An antibody against transcription elongation factor 1 homolog, mutant by mutant

A glutamine on one strand of transcription elongation factor 1 homolog lay where all three heavy-chain loops of an antibody Fv met this target. In the starting design, each loop formed a hydrogen bond to it, the first two by way of its backbone. Around it were a tyrosine, a methionine and a pair of isoleucines, while the light chain faced an acidic stretch nearby. Every structure and outcome here was computed, and none was measured in an assay.

The target sequence: MGKRKSRAKPVKRMEQKVPTTFDCPFCNHEKAVDCKIDKDTSIGSIRCRVCNESYQMITNYLSEPIDVYSEWIDQCEAANQ

The starting design: VH: QVQLQESGPGLVKPSETLSLTCTVSGFSIIGYLWHWVRQAPGKGLEWLGVIHYSGSTSYNTPFTSRLTISVDTSKNQFSLKLSSVTAADTAVYYCARLEDDYFDHWGQGTLVTVSS VL: EIVLTQSPDFQSVTPKEKVTITCRASQSVGDRLHWYQQKPDQSPKLLIKHVSESVSGIPSRFSGSGSGTDFTLTINSLEAEDAATYYCQQFKSNPPTFGQGTKLEIK

Backbone model:
């Protein structure tokens, strides 16, 4: 039985990974929330794949997915009375 | 079930300000983007602008000097003011909710006529 | 701004026939193209989203196809209640824009 050789790719410079998936504040499922920012429309969008809760906001060129998520979380906390 | 309803005067004099309110029921206006779209008699649909509950807005370029969209979260409403109107502003005005990149809910529309 | 041009402007159609309506974009809109039905004195109603995705409560006789700049709405056995004006809409970029409309009437 032949063994396959493992080929390690060269470790090189950083590929910056910006998180676009987060935990849902409504149903508490891990990594169930997808966030997207559309630069052509200046709209940030979030939706939970499990409970279908969603949020949208107007973004600017400095906005990151975590910023949209943070605004949503702040809103959920403020509305939780 | 989400329902949107436009309200406001159906007749506005030239050079005055057109003012409409959209009342949203069955859903909170927080968390979505809310739009105004109009339709001149016998014509197609023209997007006017959008508001977020925070007060952030974006307007279609021809309207940036005349259009103001505002929100009242305590009443679950958002509103339109269009200043310096002319006969060209006669149209049915719709409020609508954006989902993703399409409009999934629309109000019934209200005709506003600009006439002396 | 992306201009959407529909064809035809008007069509007189017979029940149970297949009807096609086209929408051409002045530049690529990807899959960010949607279709609406507007009956007389009513608001627009979403029929098809993202080119070909079905919408809950819409009869299966409505379907969409196309890509890039050329898109088609198909009604696969026209019903009398389908007499309406149909609009395509894009939101690939600001501002969102609509086609000029295609009016269907029953013969």
């Amino acid at each position: 039985m032949g063994k396959r050789k493992s080929r390690a790719k060269p470790v090189k410079r950083m590929e910056q990974k910006v998180p676009t998936t987060f935990d849902c504040p409504f149903c508490n499922h891990e990594k169930a929330v997808d966030c997207k920012i559309d630069k052509d429309t200046s709209i940030g969008s979030i939706r939970c794949r499990v409970c279908n809760e969603s949020y949208q906001m107007i973004t600017n060129y400095l906005s990151e997915p975590i910023d949209v998520y943070s605004e949503w979380i702040d809103q959920c906390e403020a509305a939780n009375q | 079930q989400v329902q949107l309803q436009e309200s406001g005067p159906g007749l506005v004099k030239p050079s005055e300000t057109l003012s409409l309110t959209c009342t949203v029921s069955g859903f909170s206006i927080i968390g979505y983007l809310w739009h105004w779209v109009r339709q001149a008699p016998g014509k197609g649909l023209e997007w006017l602008g959008v508001i977020h509950y925070s007060g952030s807005t974006s307007y279609n370029t021809p309207f940036t000097s005349r259009l103001t969209i505002s929100v009242d979260t305590s009443k679950n409403q958002f509103s339109l003011k269009l200043s310096s109107v002319t006969a060209a502003d006669t149209a049915v005005y719709y409020c609508a909710r954006l989902e993703d990149d399409y409009f999934d809910h629309w109000g019934q529309g209200t005709l506003v006529t600009v006439s002396s | 701004e992306i201009v959407l041009t529909q064809s035809p402007d008007f069509q007189s159609v017979t029940p149970k026939e297949k009807v096609t309506i086209t929408c051409r974009a002045s530049q690529s809109v990807g899959d960010r193209l949607h279709w609406y039905q507007q009956k007389p004195d009513q608001s627009p109603k979403l029929l098809i989203k993202h080119v070909s995705e079905s919408v809950s409560g819409i009869p299966s006789r409505f379907s969409g196809s196309g890509s890039g700049t050329d898109f088609t709405l198909t009604i696969n056995s026209l019903e009398a209640e389908d007499a309406a004006t149909y609009y395509c809409q894009q939101f690939k970029s600001n501002p969102p824009t609509f086609g000029q409309g295609t009016k269907l009437e029953i013969k």

Numbering runs sequentially along each chain and follows no antibody scheme. Antibody residues are marked heavy or light, and all others belong to the target. Each mutant was built on the best design so far and compared with it.

The first mutant, heavy H52K, was far inferior to the start by the score. In CDR-H2, the histidine had hydrogen-bonded to Y55 and to the backbone of Q56, the central glutamine, while resting against M57 and I58. With lysine, the antibody could not be placed reliably on the target. A flexible, charged chain probably could not replace a compact ring that both packs and forms hydrogen bonds.

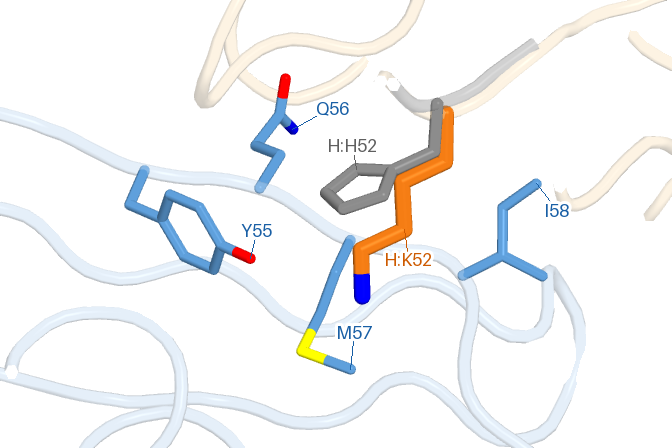
Heavy H52K laid onto the earlier design's pose, with the old side chain in gray, the new one in orange and target Y55, Q56, M57 and I58 in blue. Each close-up shows one of several predicted models, with close polar atoms joined by dashes; the discussion ignores those that don't recur across predictions.

With heavy Y53V, the modelled interaction got stronger, and this became the best design so far. The CDR-H2 tyrosine had leaned on Q75 in a target helix, whereas valine only grazed it, and heavy H52 lost its bond to the Q56 backbone. These losses do not explain the gain, though the large ring may have been an awkward fit.

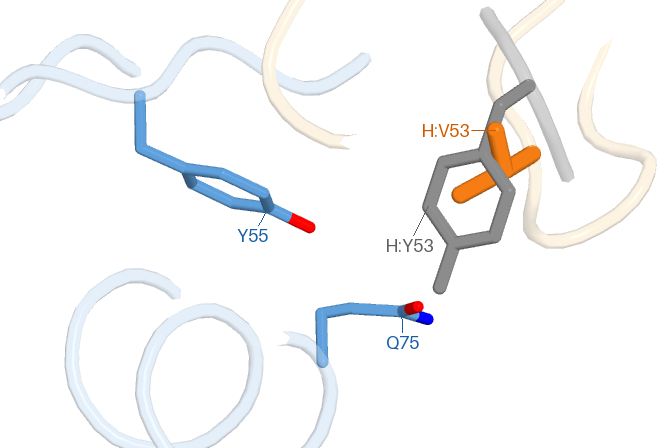
Heavy Y53V with target Y55 and Q75.

At the same position, heavy V53W made the modelled interaction much weaker. Valine's faint contact with Q75 gave way to a complex too uncertain to interpret. Tryptophan is larger even than tyrosine, which again suggested limited room for an aromatic ring. Valine stayed.

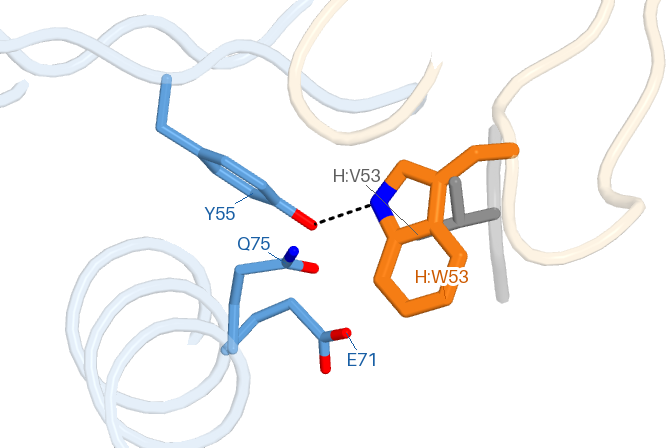
Heavy V53W with target Y55, E71 and Q75.

Heavy H52L came out far inferior by the score. The histidine had still been bonded to Y55 and nestled against M57 and I58, but the leucine mutant had no dependable binding geometry. Leucine can match greasy neighbours yet has no polar group, so hydrophobicity alone seemed insufficient here.

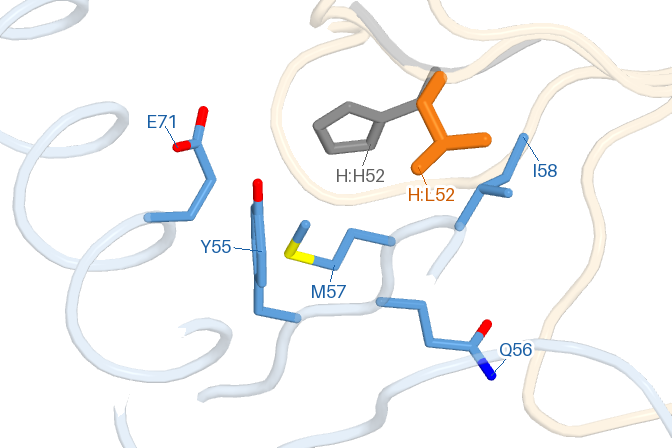
Heavy H52L laid onto the earlier design's pose, with target Y55, Q56, M57, I58 and E71.

The modelled interaction weakened with heavy Y32Q, in CDR-H1. Tyrosine had only brushed S54, while glutamine hydrogen-bonded to it, and heavy H52 regained its bond to the Q56 backbone. The contacts do not account for the decline. Perhaps the ring had helped to support the loop.

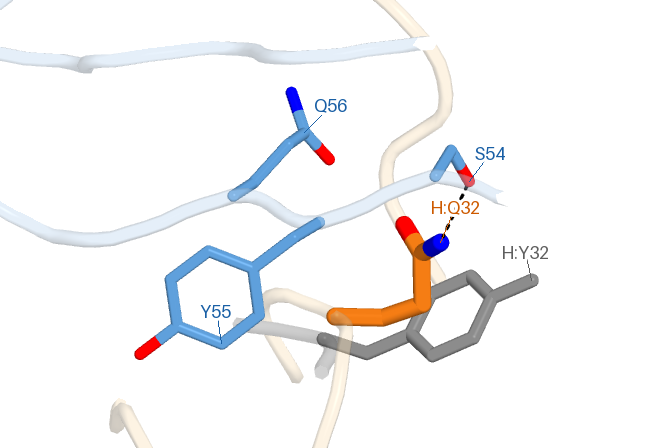
Heavy Y32Q with target S54, Y55 and Q56.

Light F91L left the score about level and was not kept. In CDR-L3, phenylalanine had covered T41 and I43, and leucine retained only T41. Reaching I43 from this position apparently mattered little.

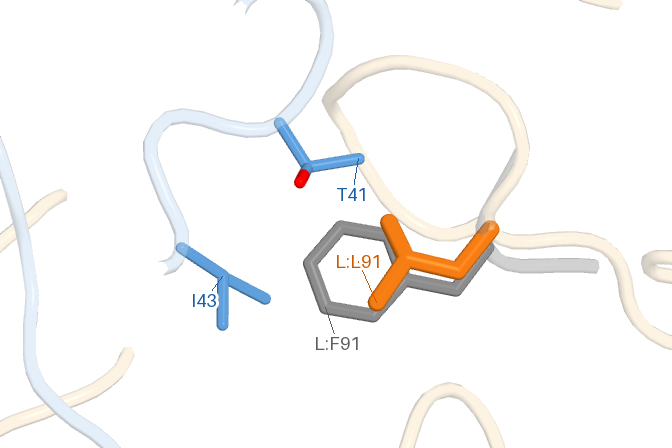
Light F91L with target T41 and I43.

Heavy D101F, in CDR-H3, was superior by the score and was carried forward. Aspartate had made no lasting contact with the target, whereas phenylalanine settled against D38, T41 and I43. Heavy H52 recovered its bond to the Q56 backbone, and heavy L98 replaced heavy D100 in using its own backbone to bond to Q56. The ring probably helped by covering this patch, and removing a negative charge near D38 may also have contributed.

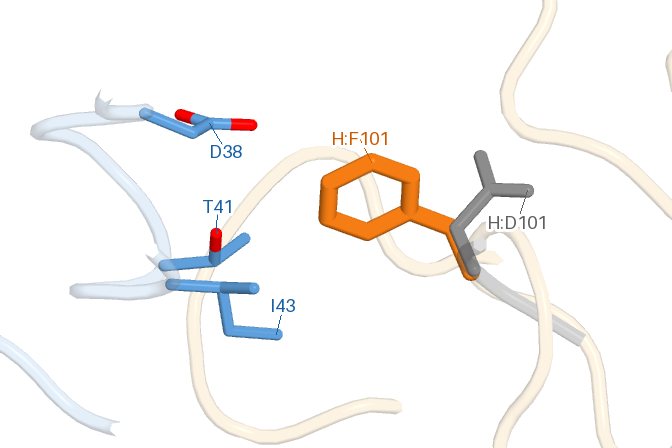
Heavy D101F with target D38, T41 and I43.

Heavy V53Q strengthened the modelled interaction and joined heavy F101 in the best design so far. Where valine had scarcely reached Q75, glutamine lay against Y55 and hydrogen-bonded to it. A slender side chain with an amide tip seemed to suit this spot better than either a short hydrophobe or a broad ring.

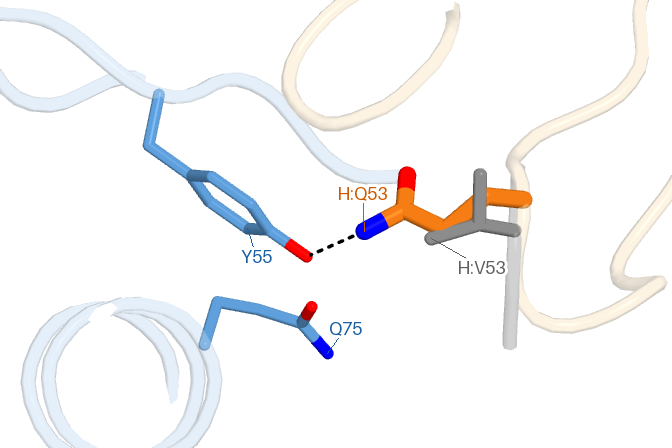
Heavy V53Q with target Y55 and Q75.

Light S93N made no appreciable difference to the score, so serine remained. Both residues merely skimmed D40 and T41, and the longer amide found no new partner.

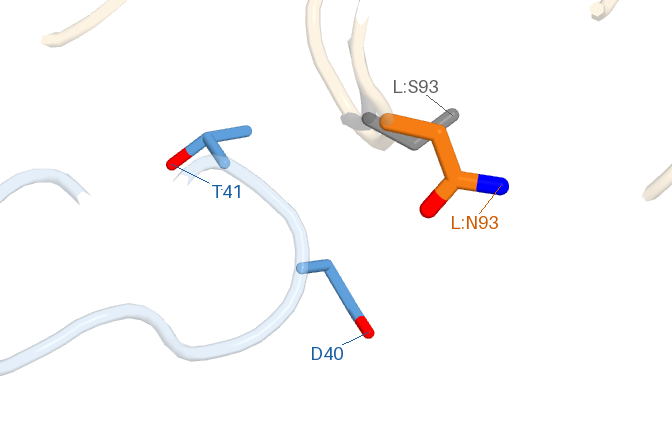
Light S93N with target D40 and T41.

The heavy L98T mutant was inferior by the score. The leucine's backbone had hydrogen-bonded to Q56, but threonine hardly met that residue, and new packing between heavy V50 and I58 did not make up the difference. Because the lost bond came from the main chain, the leucine side chain may have acted indirectly, by holding CDR-H3 in shape.

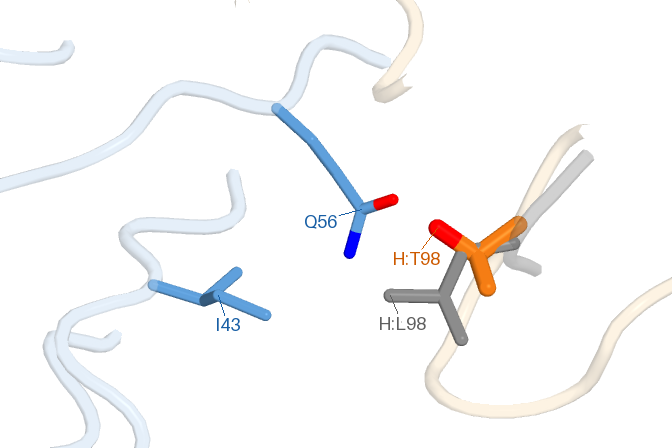
Heavy L98T with target I43 and Q56.

After heavy F101Y, the modelled interaction was about as strong as before, and phenylalanine was retained. Tyrosine preserved the packing against D38, T41 and I43 and added a hydrogen bond to D38. The shared ring appeared to be what counted, as a new hydrogen bond often only repays the cost of taking its partners out of water.

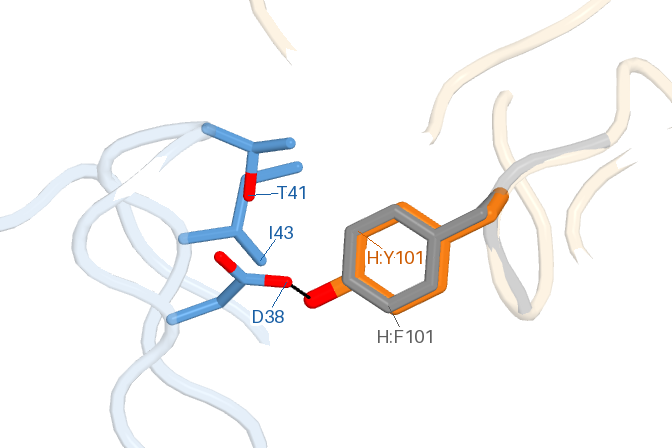
Heavy F101Y with target D38, T41 and I43.

Heavy I30F scored about the same as the best design so far and was set aside. In CDR-H1, isoleucine had rested on Q75, and phenylalanine extended that contact to Y55 and W72. Meanwhile, heavy Q53 switched its hydrogen bond from Y55 to Q75. The wider footprint brought no predicted benefit.

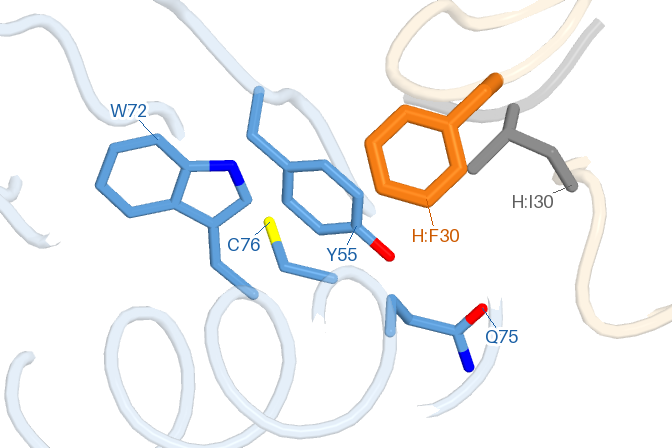
Heavy I30F with target Y55, W72, Q75 and C76.

With light F91M, the modelled interaction was essentially unchanged, and the mutation was dropped. Methionine made only glancing contact with T41 and I43, where the ring had sat closely. Like the leucine mutant, it suggested that snug packing here was dispensable.

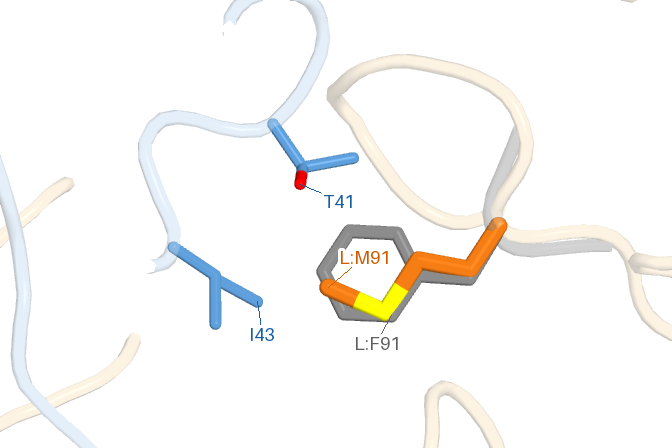
Light F91M with target T41 and I43.

Light S93T was neither superior nor inferior by the score, and serine again stayed. Threonine was just as marginal against D40 and T41, while neighbouring light K92 lost its salt bridge to D40. That charge pair may therefore have contributed little.

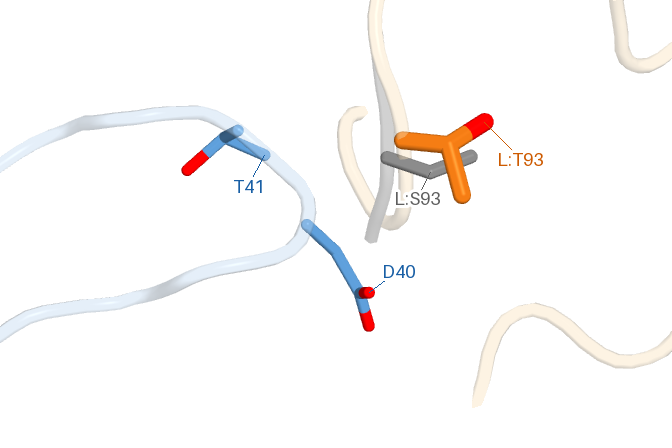
Light S93T with target D40 and T41.

Heavy I30Y left the modelled interaction much as it was and was not adopted. Tyrosine lay against Q75 just as isoleucine had, and heavy Q53 picked up a hydrogen bond to Q75. The position seemed to accept a ring without rewarding it.

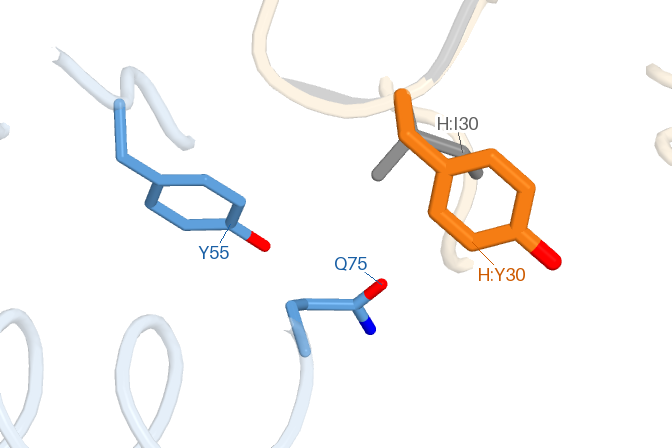
Heavy I30Y with target Y55 and Q75.

Heavy F101T weakened the modelled interaction sharply. Threonine kept no stable hold on the target, so the packing against D38, T41 and I43 disappeared, as did the backbone bond from heavy L98 to Q56. Light S93 gained contact with D40, which did not compensate. Since threonine is also uncharged, the earlier gain from phenylalanine probably owed more to the ring than to the removal of aspartate's charge.

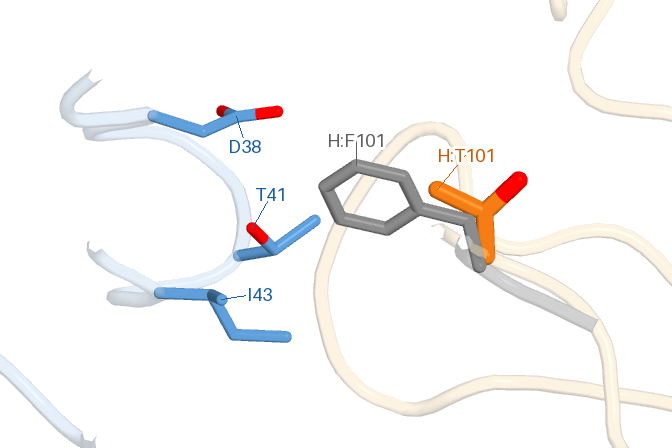
Heavy F101T with target D38, T41 and I43.

Heavy L98S proved inferior by the score. As with threonine at this position, the backbone hydrogen bond to Q56 dwindled to a slight touch. The agreement between two small polar residues supported the idea that leucine's hydrophobic bulk helped position the loop.

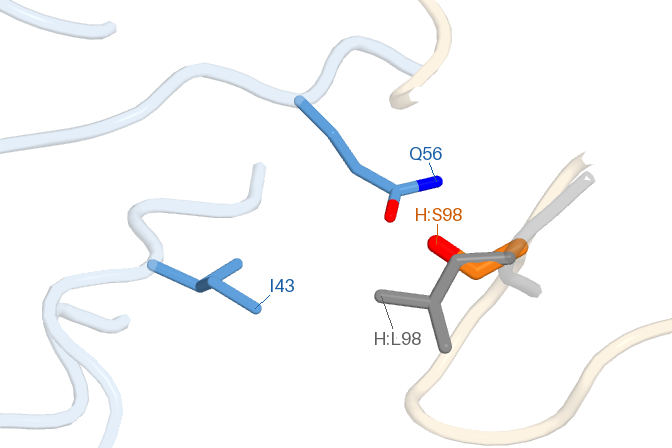
Heavy L98S with target I43 and Q56.

The best design overall differed from the start by heavy Y53Q, reached by way of valine, and heavy D101F. It was far superior to the start by the score, and its interface was predicted with confidence.

Its sequence: VH: QVQLQESGPGLVKPSETLSLTCTVSGFSIIGYLWHWVRQAPGKGLEWLGVIHQSGSTSYNTPFTSRLTISVDTSKNQFSLKLSSVTAADTAVYYCARLEDFYFDHWGQGTLVTVSS VL: EIVLTQSPDFQSVTPKEKVTITCRASQSVGDRLHWYQQKPDQSPKLLIKHVSESVSGIPSRFSGSGSGTDFTLTINSLEAEDAATYYCQQFKSNPPTFGQGTKLEIK

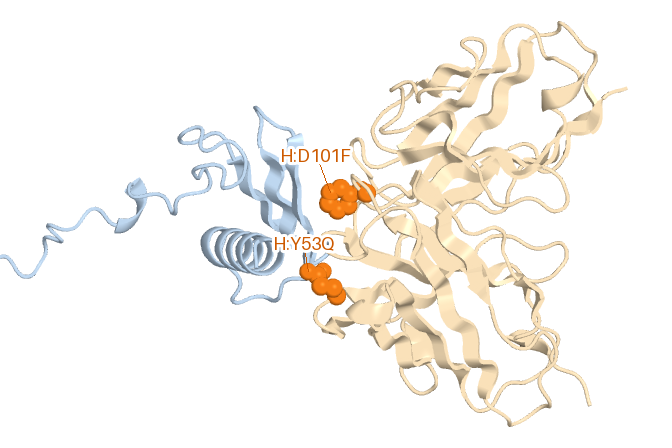
The whole final complex, with the target in pale blue, the antibody in pale orange and the side chains of heavy Q53 and heavy F101 as orange spheres.

Against this target, the predictions favored a binder that held both the strand from Y55 to I58 and the patch formed by D38, T41 and I43. For the strand, they preferred histidine at heavy 52 for combined packing and hydrogen bonding, glutamine at heavy 53 to engage Y55, and leucine at heavy 98, whose backbone bonded to Q56. For the patch, they preferred an aromatic ring at heavy 101, with phenylalanine and tyrosine doing about equally well. The backbone bonds from heavy G31 and light N94, the packing of heavy L33 and heavy S56, and the salt bridges from heavy E99 to R47 and light R32 to D38 were also present, although no mutant tested those positions.

Heavy 30, light 91 and light 93 tolerated the replacements tried without any predicted gain. The predictions argued against lysine or leucine at heavy 52, bulky rings at heavy 53, small polar residues at heavy 98 or heavy 101, and trading the tyrosine at heavy 32 for glutamine, even though that mutation added hydrogen bonds.